The starting design is an antibody Fv that sits across helices, a loop and a strand of its target, a TIGR03792 family protein from Actinomycetota. All structures and binding effects here are computed, not measured.

Target: MVIEFLTFEVDPAERDEWLAEEERHWSRYLESRPGFAGKEMWVDDDDPGRVHAIIRWESQQAWDDVPRADVAAVDEAMGEWCREAAMRAFRVIRDC

Starting design: VH: EVQLVQSGAEVKKPGSSVKVSCKASGGTLKAVIISWVRQAPGQGLEWMGAIFPFRGKTNYAQKFQGRVTITADESTSTAYMELSSLRSEDTAVYYCARRRLSLYDFAYWGQGTLVTVSS VL: NFMLTQPHSVSESPGKTVTISCTRSSGGDGKLQVQWYQQRPGSAPTTVIYEYRHRASGVPDRFSGSIDSSSNSASLTISGLKTEDEADYYCQSLDFSEKYAVFGGGTKLTVL

Predicted starting complex, target first:
């Protein structure tokens, strides 16, 4: 299990609409990917403009196999709702 | 196909400023980050800063903070880098490079713009 | 911010294997995500390896990348060296907390 951990800074006034568009484009795309194992969206109670996406992949290979062209197409589909993200990757070593 | 076309070479005097343009063709600037990277003669690549053109958000390397200004005009798909208070050590080739928001490599580079600073 | 350190130069004979290292300074945190670029004289850089392990389109399979988290480093390995591989090679990573790009100092590969 590998975690793709994304951090977004969005305008708090736009956050709920951004979350809806993010789901419509990114979540809809990812749910059909081989080895996609789930996704959560976290809101930071102390910073309402900060949103995290936690994407679970069954393996590093499953994440690696996501076509670059598909990533570019989803970025394009987000249109005015595209936002810059920071990324970190984690390997799950214990799961209870 | 995406191409980045930069403005032509410039010769500048010490203490002046230079503004280099980078026009993107074959795509929009909405889902991309434009970085500026310079290379002095015989030297390595040095990242100067970047802009997310759609939101106008900038990040600068600390070395250039206060001397560099990066801007973008989304309507013309053009990014700009202005470097002020030029010195001879600023003589370099200046590249613009493009990264997609959700990818991590600079997939497209401009041809480079030689800026020569001499008295 | 962190720094990326590369050897200044490496050389090797045609048909042999070379490894170019890229070491992140202690100021870096998290998983090391490294890109590798090739630059020929008079040209802009081009991607060889992205996300430490993936070859860019059109790059021969004799180019490979790896990461060693224990030494906080990445490596570019070129097997079956050809004279056309003679170029400068740069590693690059993003500082995800500050969204800065960091380049290594570059490595000149000579194929003798």
């Amino acid at each position: 299990m590998v975690i793709e951990f994304l951090t977004f800074e969005v305008d708090p006034a736009e956050r709920d609409e951004w979350l809806a568009e993010e789901e419509r484009h990114w979540s809809r795309y990812l749910e059909s990917r081989p080895g996609f194992a789930g996704k959560e969206m976290w809101v930071d109670d102390d910073d309402p403009g900060r949103v995290h996406a936690i994407i679970r992949w069954e393996s590093q290979q499953a994440w690696d196999d996501v076509p670059r062209a598909d990533v570019a197409a989803v970025d394009e589909a987000m249109g005015e709702w595209c936002r810059e993200a920071a990324m970190r990757a984690f390997r799950v070593i214990r799961d209870c | 196909e995406v191409q980045l076309v930069q403005s032509g070479a410039e010769v500048k005097k010490p203490g002046s400023s230079v503004k280099v343009s980078c026009k993107a063709s074959g795509g929009t600037l909405k889902a991309v980050i434009i970085s500026w990277v310079r290379q002095a003669p015989g030297q390595g690549l040095e990242w100067m800063g970047a802009i997310f053109p759609f939101r106008g958000k900038t990040n600068y390397a600390q070395k250039f903070q206060g001397r560099v200004t990066i801007t973008a005009d989304e309507s013309t798909s053009t990014a700009y880098m202005e470097l002020s208070s030029l010195r001879s050590e600023d003589t370099a080739v200046y590249y613009c490079a493009r990264r997609r928001l959700s990818l991590y490599d600079f997939a497209y580079w401009g041809q480079g713009t030689l800026v020569t600073v001499s008295s | 911010n962190f720094m990326l350190t590369q050897p200044h130069s490496v050389s090797e004979s045609p048909g042999k294997t070379v490894t170019i290292s890229c070491t992140r300074s202690s100021g870096g945190d998290g998983k090391l995500q490294v890109q590798w670029y090739q630059q020929r004289p008079g040209s802009a850089p081009t991607t060889v390896i992205y996300e430490y392990r993936h070859r860019a389109s059109g790059v021969p399979d004799r180019f490979s990348g790896s990461i060693d988290s224990s030494s906080n480093s990445a490596s570019l390995t070129i097997s079956g060296l050809k004279t056309e591989d003679e170029a400068d090679y740069y590693c690059q990573s993003l500082d995800f907390s500050e969204k800065y790009a960091v380049f290594g100092g570059g490595t000149k590969l000579t194929v003798l």

Binder residues are marked HC (heavy chain) or LC (light chain) and numbered sequentially along each chain, without an antibody numbering scheme. Unmarked residues belong to the target.

CDR-H1 and CDR-H2 lie mainly along the target's G79 to A85 loop. CDR-H3 reaches helical residues W26, R68, V71, A72, D75 and E76, and also touches the loop and M87. The light chain meets D64 and R68, the loop's E84, and the A86 to A89 strand. Each mutant is made from, and compared with, the best design so far, called the current lead.

## Mutant 1: LC 53

Problem: Explain what LC R53->Y does to binding.

Solution: It leaves predicted binding essentially unchanged and is not kept. The CDR-L2 arginine forms a salt bridge with D64. Tyrosine instead rests against D64 and hydrogen-bonds to both it and Q61, while HC R100 gains packing against E76. The new contacts plausibly make up for the lost charge pair.

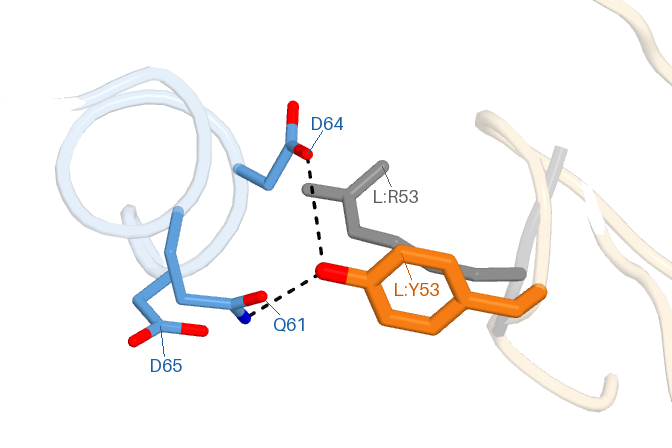
LC R53->Y near Q61, D64 and D65, with the old binder laid onto the new pose, the old side chain gray, the new one orange and target residues blue. Throughout, dashed lines are the polar contacts of just the one model drawn; the text goes by what most predictions agree on, which may be fewer bonds.

## Mutant 2: HC 33

Problem: Is HC I33->R harmful or helpful?

Solution: Very harmful, the prediction suggests, so the lead stands. The CDR-H1 isoleucine lies against E84. Arginine could in principle pair with that acid, but the mutant cannot be placed reliably on the target. Its long, charged side chain may simply not fit.

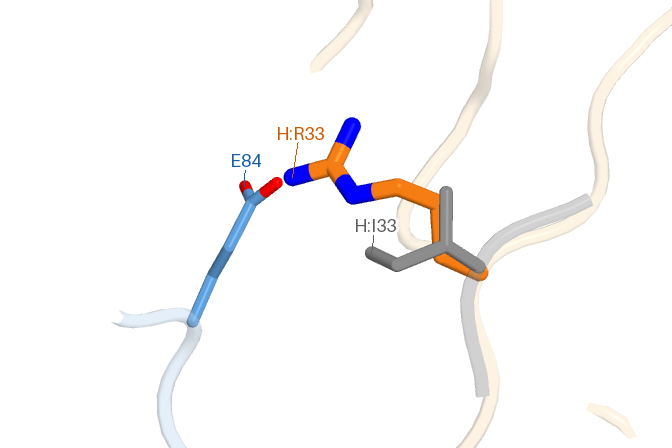
HC I33->R beside E84, with the mutant laid onto the earlier design's pose.

## Mutant 3: HC 105

Problem: How would HC D105->G change engagement with the target?

Solution: It greatly weakens predicted engagement and is dropped. The CDR-H3 aspartate forms a salt bridge with R68, which glycine cannot do. Glycine may also loosen the loop, although the mutant's pose is too uncertain to confirm either explanation.

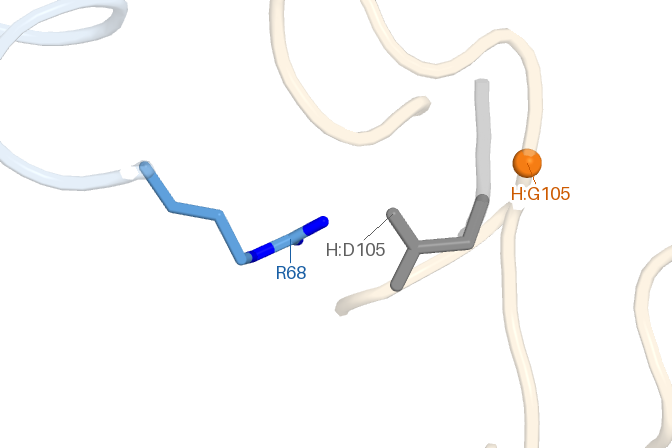
HC D105->G beside R68, with the mutant superimposed on the earlier design's pose.

## Mutant 4: LC 50

Problem: Check whether LC Y50->W gives the target a stronger partner than the current lead.

Solution: No, an equivalent one is predicted, and tyrosine stays. Either aromatic side chain at this framework position lies against R68, so the larger ring system seems to add nothing.

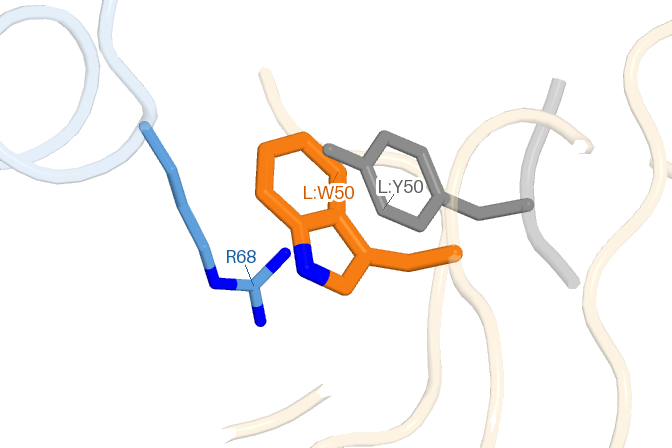
LC Y50->W next to the target's R68.

## Mutant 5: LC 54

Problem: Is the binder worse than the current lead after LC H54->N?

Solution: No, it is expected to bind about the same, and the lead is unchanged. The CDR-L2 histidine touches D64, whereas asparagine makes no lasting contact. LC K31 meanwhile settles against Q60. Either the histidine contributes little or the new contact offsets its loss.

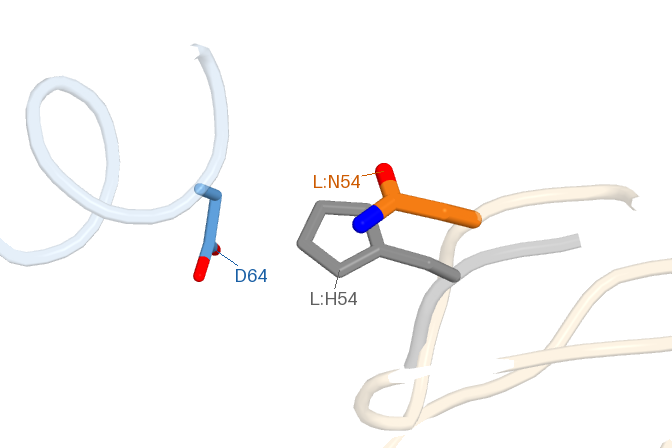
LC H54->N shown with the target's D64.

## Mutant 6: LC 99

Problem: The claim is that LC K99->R makes a better binder than the current lead. Agree or disagree?

Solution: Disagree; it is modelled as about equal and is not kept. The CDR-L3 lysine both packs against E84 and forms a salt bridge with it. Arginine retains only the packing, suggesting that this bridge is dispensable.

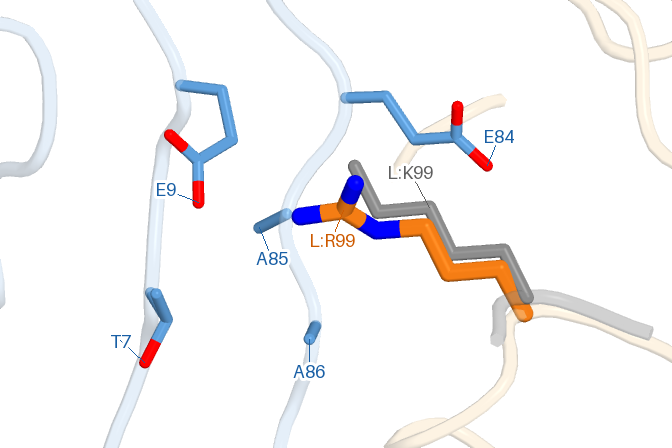
LC K99->R with the target's T7, E9, E84, A85 and A86.

## Mutant 7: HC 31

Problem: Explain the effect of HC A31->R on binding.

Solution: It severely impairs predicted binding, so alanine stays. This small CDR-H1 residue nestles against D75 and C82, where helix meets loop. With arginine, no dependable pose emerges. A likely reason is that the space suits a methyl group but not a long side chain, even one attracted to nearby acids.

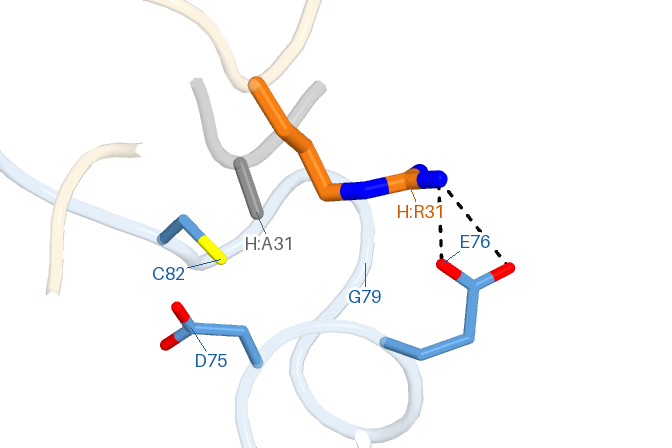
HC A31->R with the target's D75, E76, G79 and C82.

## Mutant 8: HC 104

Problem: Does HC Y104->R harm or help?

Solution: It apparently harms computed binding and is discarded. The CDR-H3 tyrosine lies against M87 on the strand, a typical pairing of an aromatic ring with methionine. Charged arginine probably suits that nonpolar neighbor less well, though how the mutant sits is unclear.

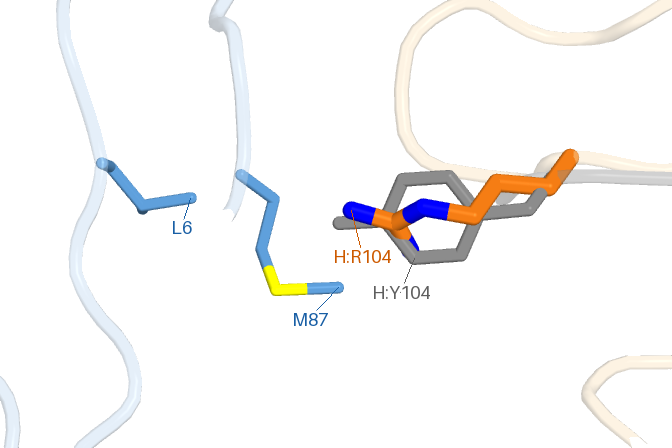
HC Y104->R with the target's L6 and M87.

## Mutant 9: HC 30

Problem: How would HC K30->T alter the binder's engagement?

Solution: It strengthens modelled engagement, and this mutant becomes the current lead. The CDR-H1 lysine only grazes G79 and C82, while threonine packs against G79. A compact side chain may settle more easily on the backbone that glycine exposes. The gain comes although HC I33 loses contact with E84, and HC L101 with R83.

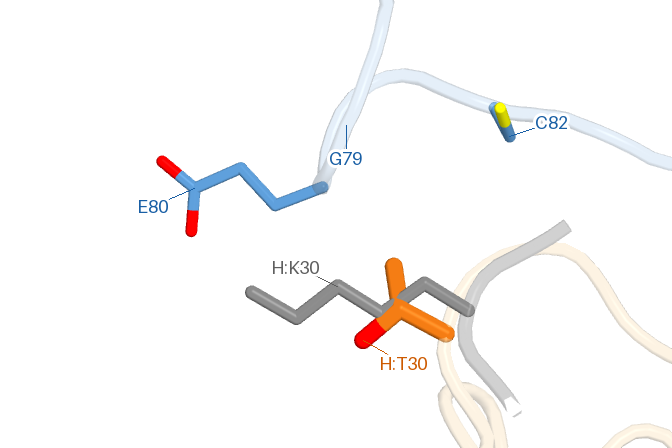
HC K30->T near the target's G79, E80 and C82.

## Mutant 10: HC 101

Problem: Can you check whether HC L101->A offers the target a stronger partner than the current lead?

Solution: Yes, a far stronger one by prediction, and it takes the lead. The CDR-H3 leucine presses against C82 and E84, whereas alanine just brushes D75, C82, R83, E84 and A85. HC I33 regains E84, and LC Q33 picks up packing against M87. Leucine may be too bulky here, keeping the surrounding interface from seating fully.

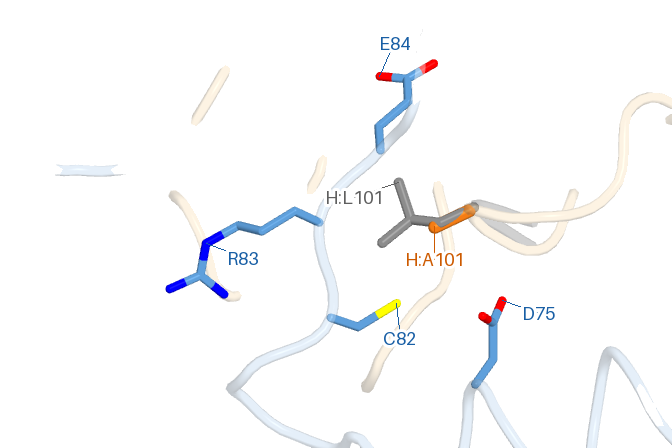
HC L101->A among the target's D75, C82, R83 and E84.

## Mutant 11: HC 105

Problem: Made in this new lead, does HC D105->G give a worse binder?

Solution: Yes, it is predicted to bind worse, so aspartate stays. The R68 salt bridge disappears, and glycine holds no stable contact. HC R100 gains packing against D75 and E76, and HC L103 against A72, but this does not compensate. A loss in two backgrounds suggests that the charge pair matters.

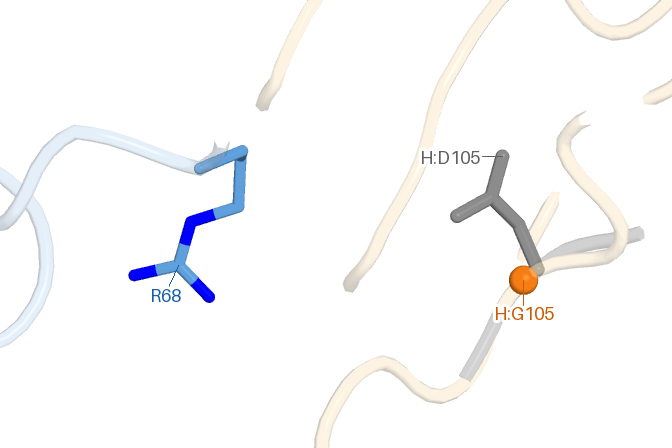
HC D105->G shown with the target's R68.

## Mutant 12: HC 54 and 102

Problem: Suppose HC F54->I + HC S102->Y is said to beat the current lead. Agree or disagree?

Solution: Disagree; computed binding is far worse, and the pair is rejected. In CDR-H2, isoleucine preserves phenylalanine's contact with E80. In CDR-H3, tyrosine keeps serine's W26 contact and backbone hydrogen bond to D75, but trades the side-chain hydrogen bond to D75 for packing against D75 and A85. LC K31 also loses A89. Crowding and the missing bond could explain the drop, but neither mutation is tested alone.

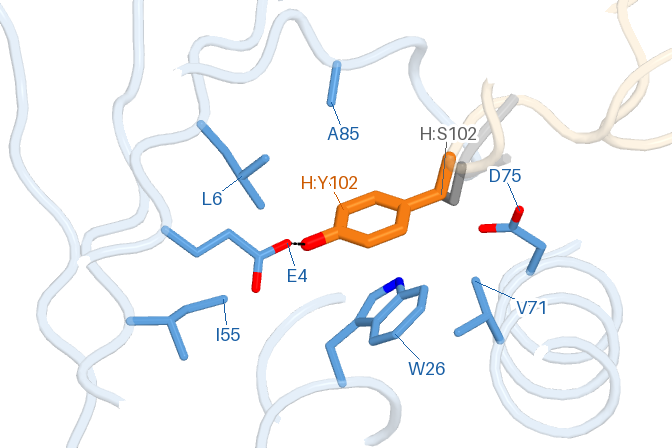
HC S102->Y with the target's E4, L6, W26, I55, V71, D75 and A85.

## Mutant 13: HC 100

Problem: Explain what HC R100->P does to binding.

Solution: It leaves expected binding about the same and is not adopted. In the current lead, this CDR-H3 arginine touches A72 and forms salt bridges with D75 and E76. Proline keeps only the A72 contact. The bridges may be worth little overall, or proline's rigidity may repay their loss.

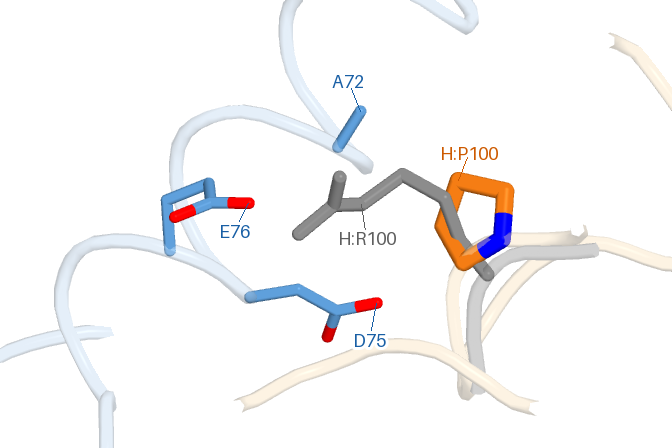
HC R100->P beside the target's A72, D75 and E76.

## Mutant 14: LC 31

Problem: Is LC K31->R harmful or helpful?

Solution: Neither, judging by the prediction, so lysine stays. Both long, positive side chains reach from CDR-L1 to A89, consistent with a conservative swap.

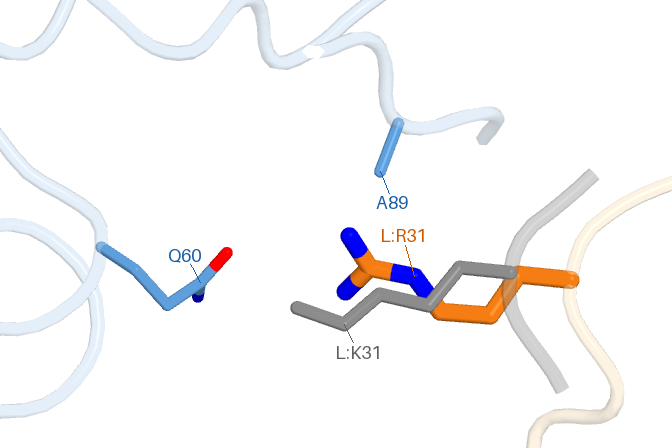
LC K31->R with the target's Q60 and A89.

## Mutant 15: HC 100

Problem: How would HC R100->Y affect engagement with the target?

Solution: It strengthens predicted engagement and is carried forward. Tyrosine gives up the salt bridges to D75 and E76 and keeps the A72 contact, as proline does. However, it also lies against E76 and hydrogen-bonds to it, which plausibly explains its advantage. LC K31 loses its contact with A89.

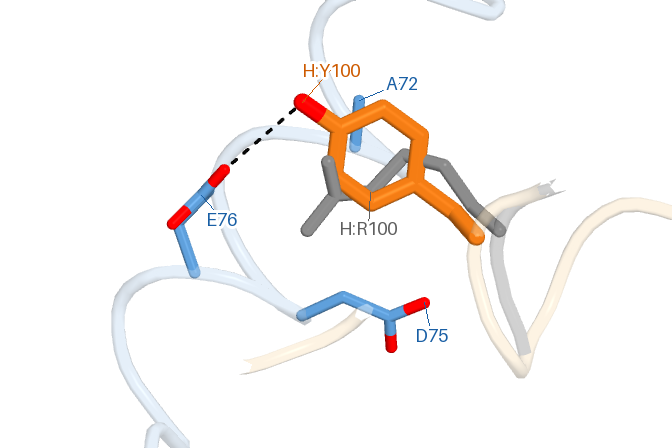
HC R100->Y beside the target's A72, D75 and E76.

## Mutant 16: HC 54 and 107

Problem: Check whether HC F54->I + HC A107->D makes a stronger partner than the current lead.

Solution: Yes, it is modelled as stronger, and both mutations join the lead. Isoleucine again retains the E80 contact, and the CDR-H3 aspartate, like alanine, only skims R68. HC A31 gains E76 and loses C82. These contacts do not clearly explain the gain. Attraction between aspartate and R68 is possible, but neither mutation can be credited separately.

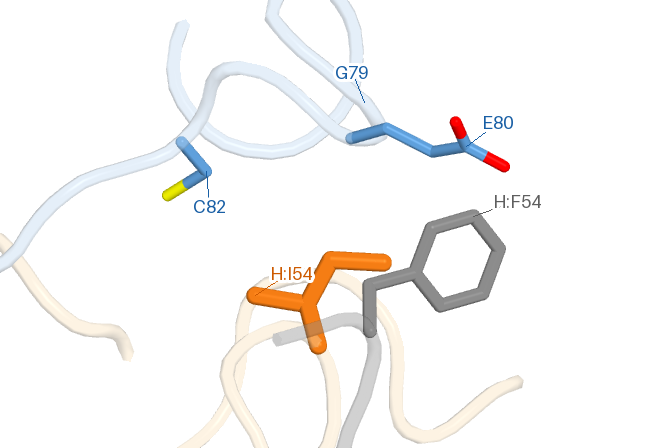
HC F54->I near the target's G79, E80 and C82.

## Mutant 17: LC 31

Problem: After LC K31->I, is the binder worse than the current lead?

Solution: No, predicted binding is about the same, and the lead holds. Lysine now hydrogen-bonds to Q60, while isoleucine hardly reaches A89. Hydrogen bonds also vanish from LC Y52 to D64, LC R53 to Q61, and LC H54 to the D64 backbone. A new backbone-to-backbone bond between HC A101 and A85 may help offset these losses.

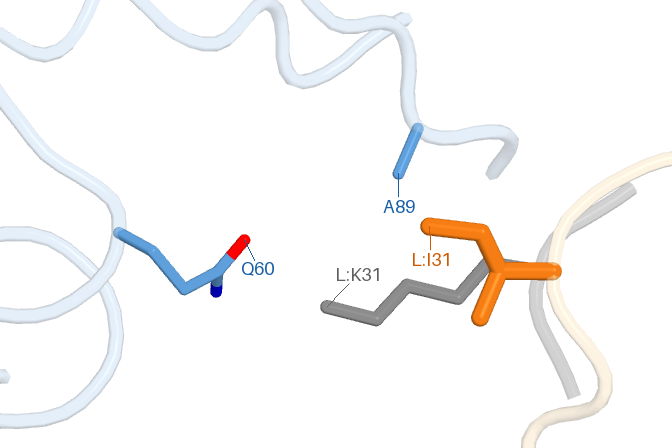
LC K31->I with the target's Q60 and A89.

## What this target wants

The best design overall is mutant 16, carrying HC K30->T + HC F54->I + HC R100->Y + HC L101->A + HC A107->D. It is predicted to bind far better than the start, with a confidently modelled interface.

Final design: VH: EVQLVQSGAEVKKPGSSVKVSCKASGGTLTAVIISWVRQAPGQGLEWMGAIFPIRGKTNYAQKFQGRVTITADESTSTAYMELSSLRSEDTAVYYCARRYASLYDFDYWGQGTLVTVSS VL: NFMLTQPHSVSESPGKTVTISCTRSSGGDGKLQVQWYQQRPGSAPTTVIYEYRHRASGVPDRFSGSIDSSSNSASLTISGLKTEDEADYYCQSLDFSEKYAVFGGGTKLTVL

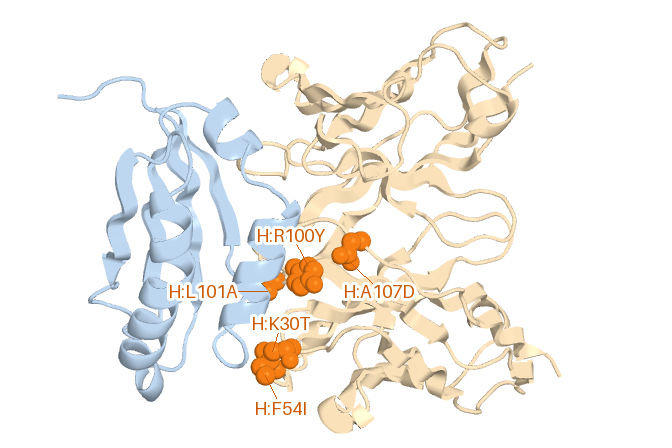
The whole final complex, with the target pale blue, the binder pale orange and side chains that differ from the start as orange spheres.

The predictions favor an interface carried by the heavy chain. In CDR-H3, that means a tyrosine at HC 100 against A72 and E76, a small residue at HC 101, an aromatic ring at HC 104 against M87, and an acid at HC 105 paired with R68. Along the target's loop, they favor threonine at HC 30, alanine at HC 31 and isoleucine at HC 33. Support for serine at HC 102, bonded to D75, and for HC I54 with HC D107 comes only from paired mutations. HC F52 covers C82 to E84 and HC R55 pairs with E14, but neither is varied.

The light chain looks more forgiving, as the mutations at LC 31, 50, 53, 54 and 99 all leave predicted binding about level. The predictions argue against glycine at HC 105, bulk at HC 101 and possibly HC 102, and arginine at HC 31, 33 or 104. Although this surface is rich in acids, they favor side chains that fit it closely over added positive charge.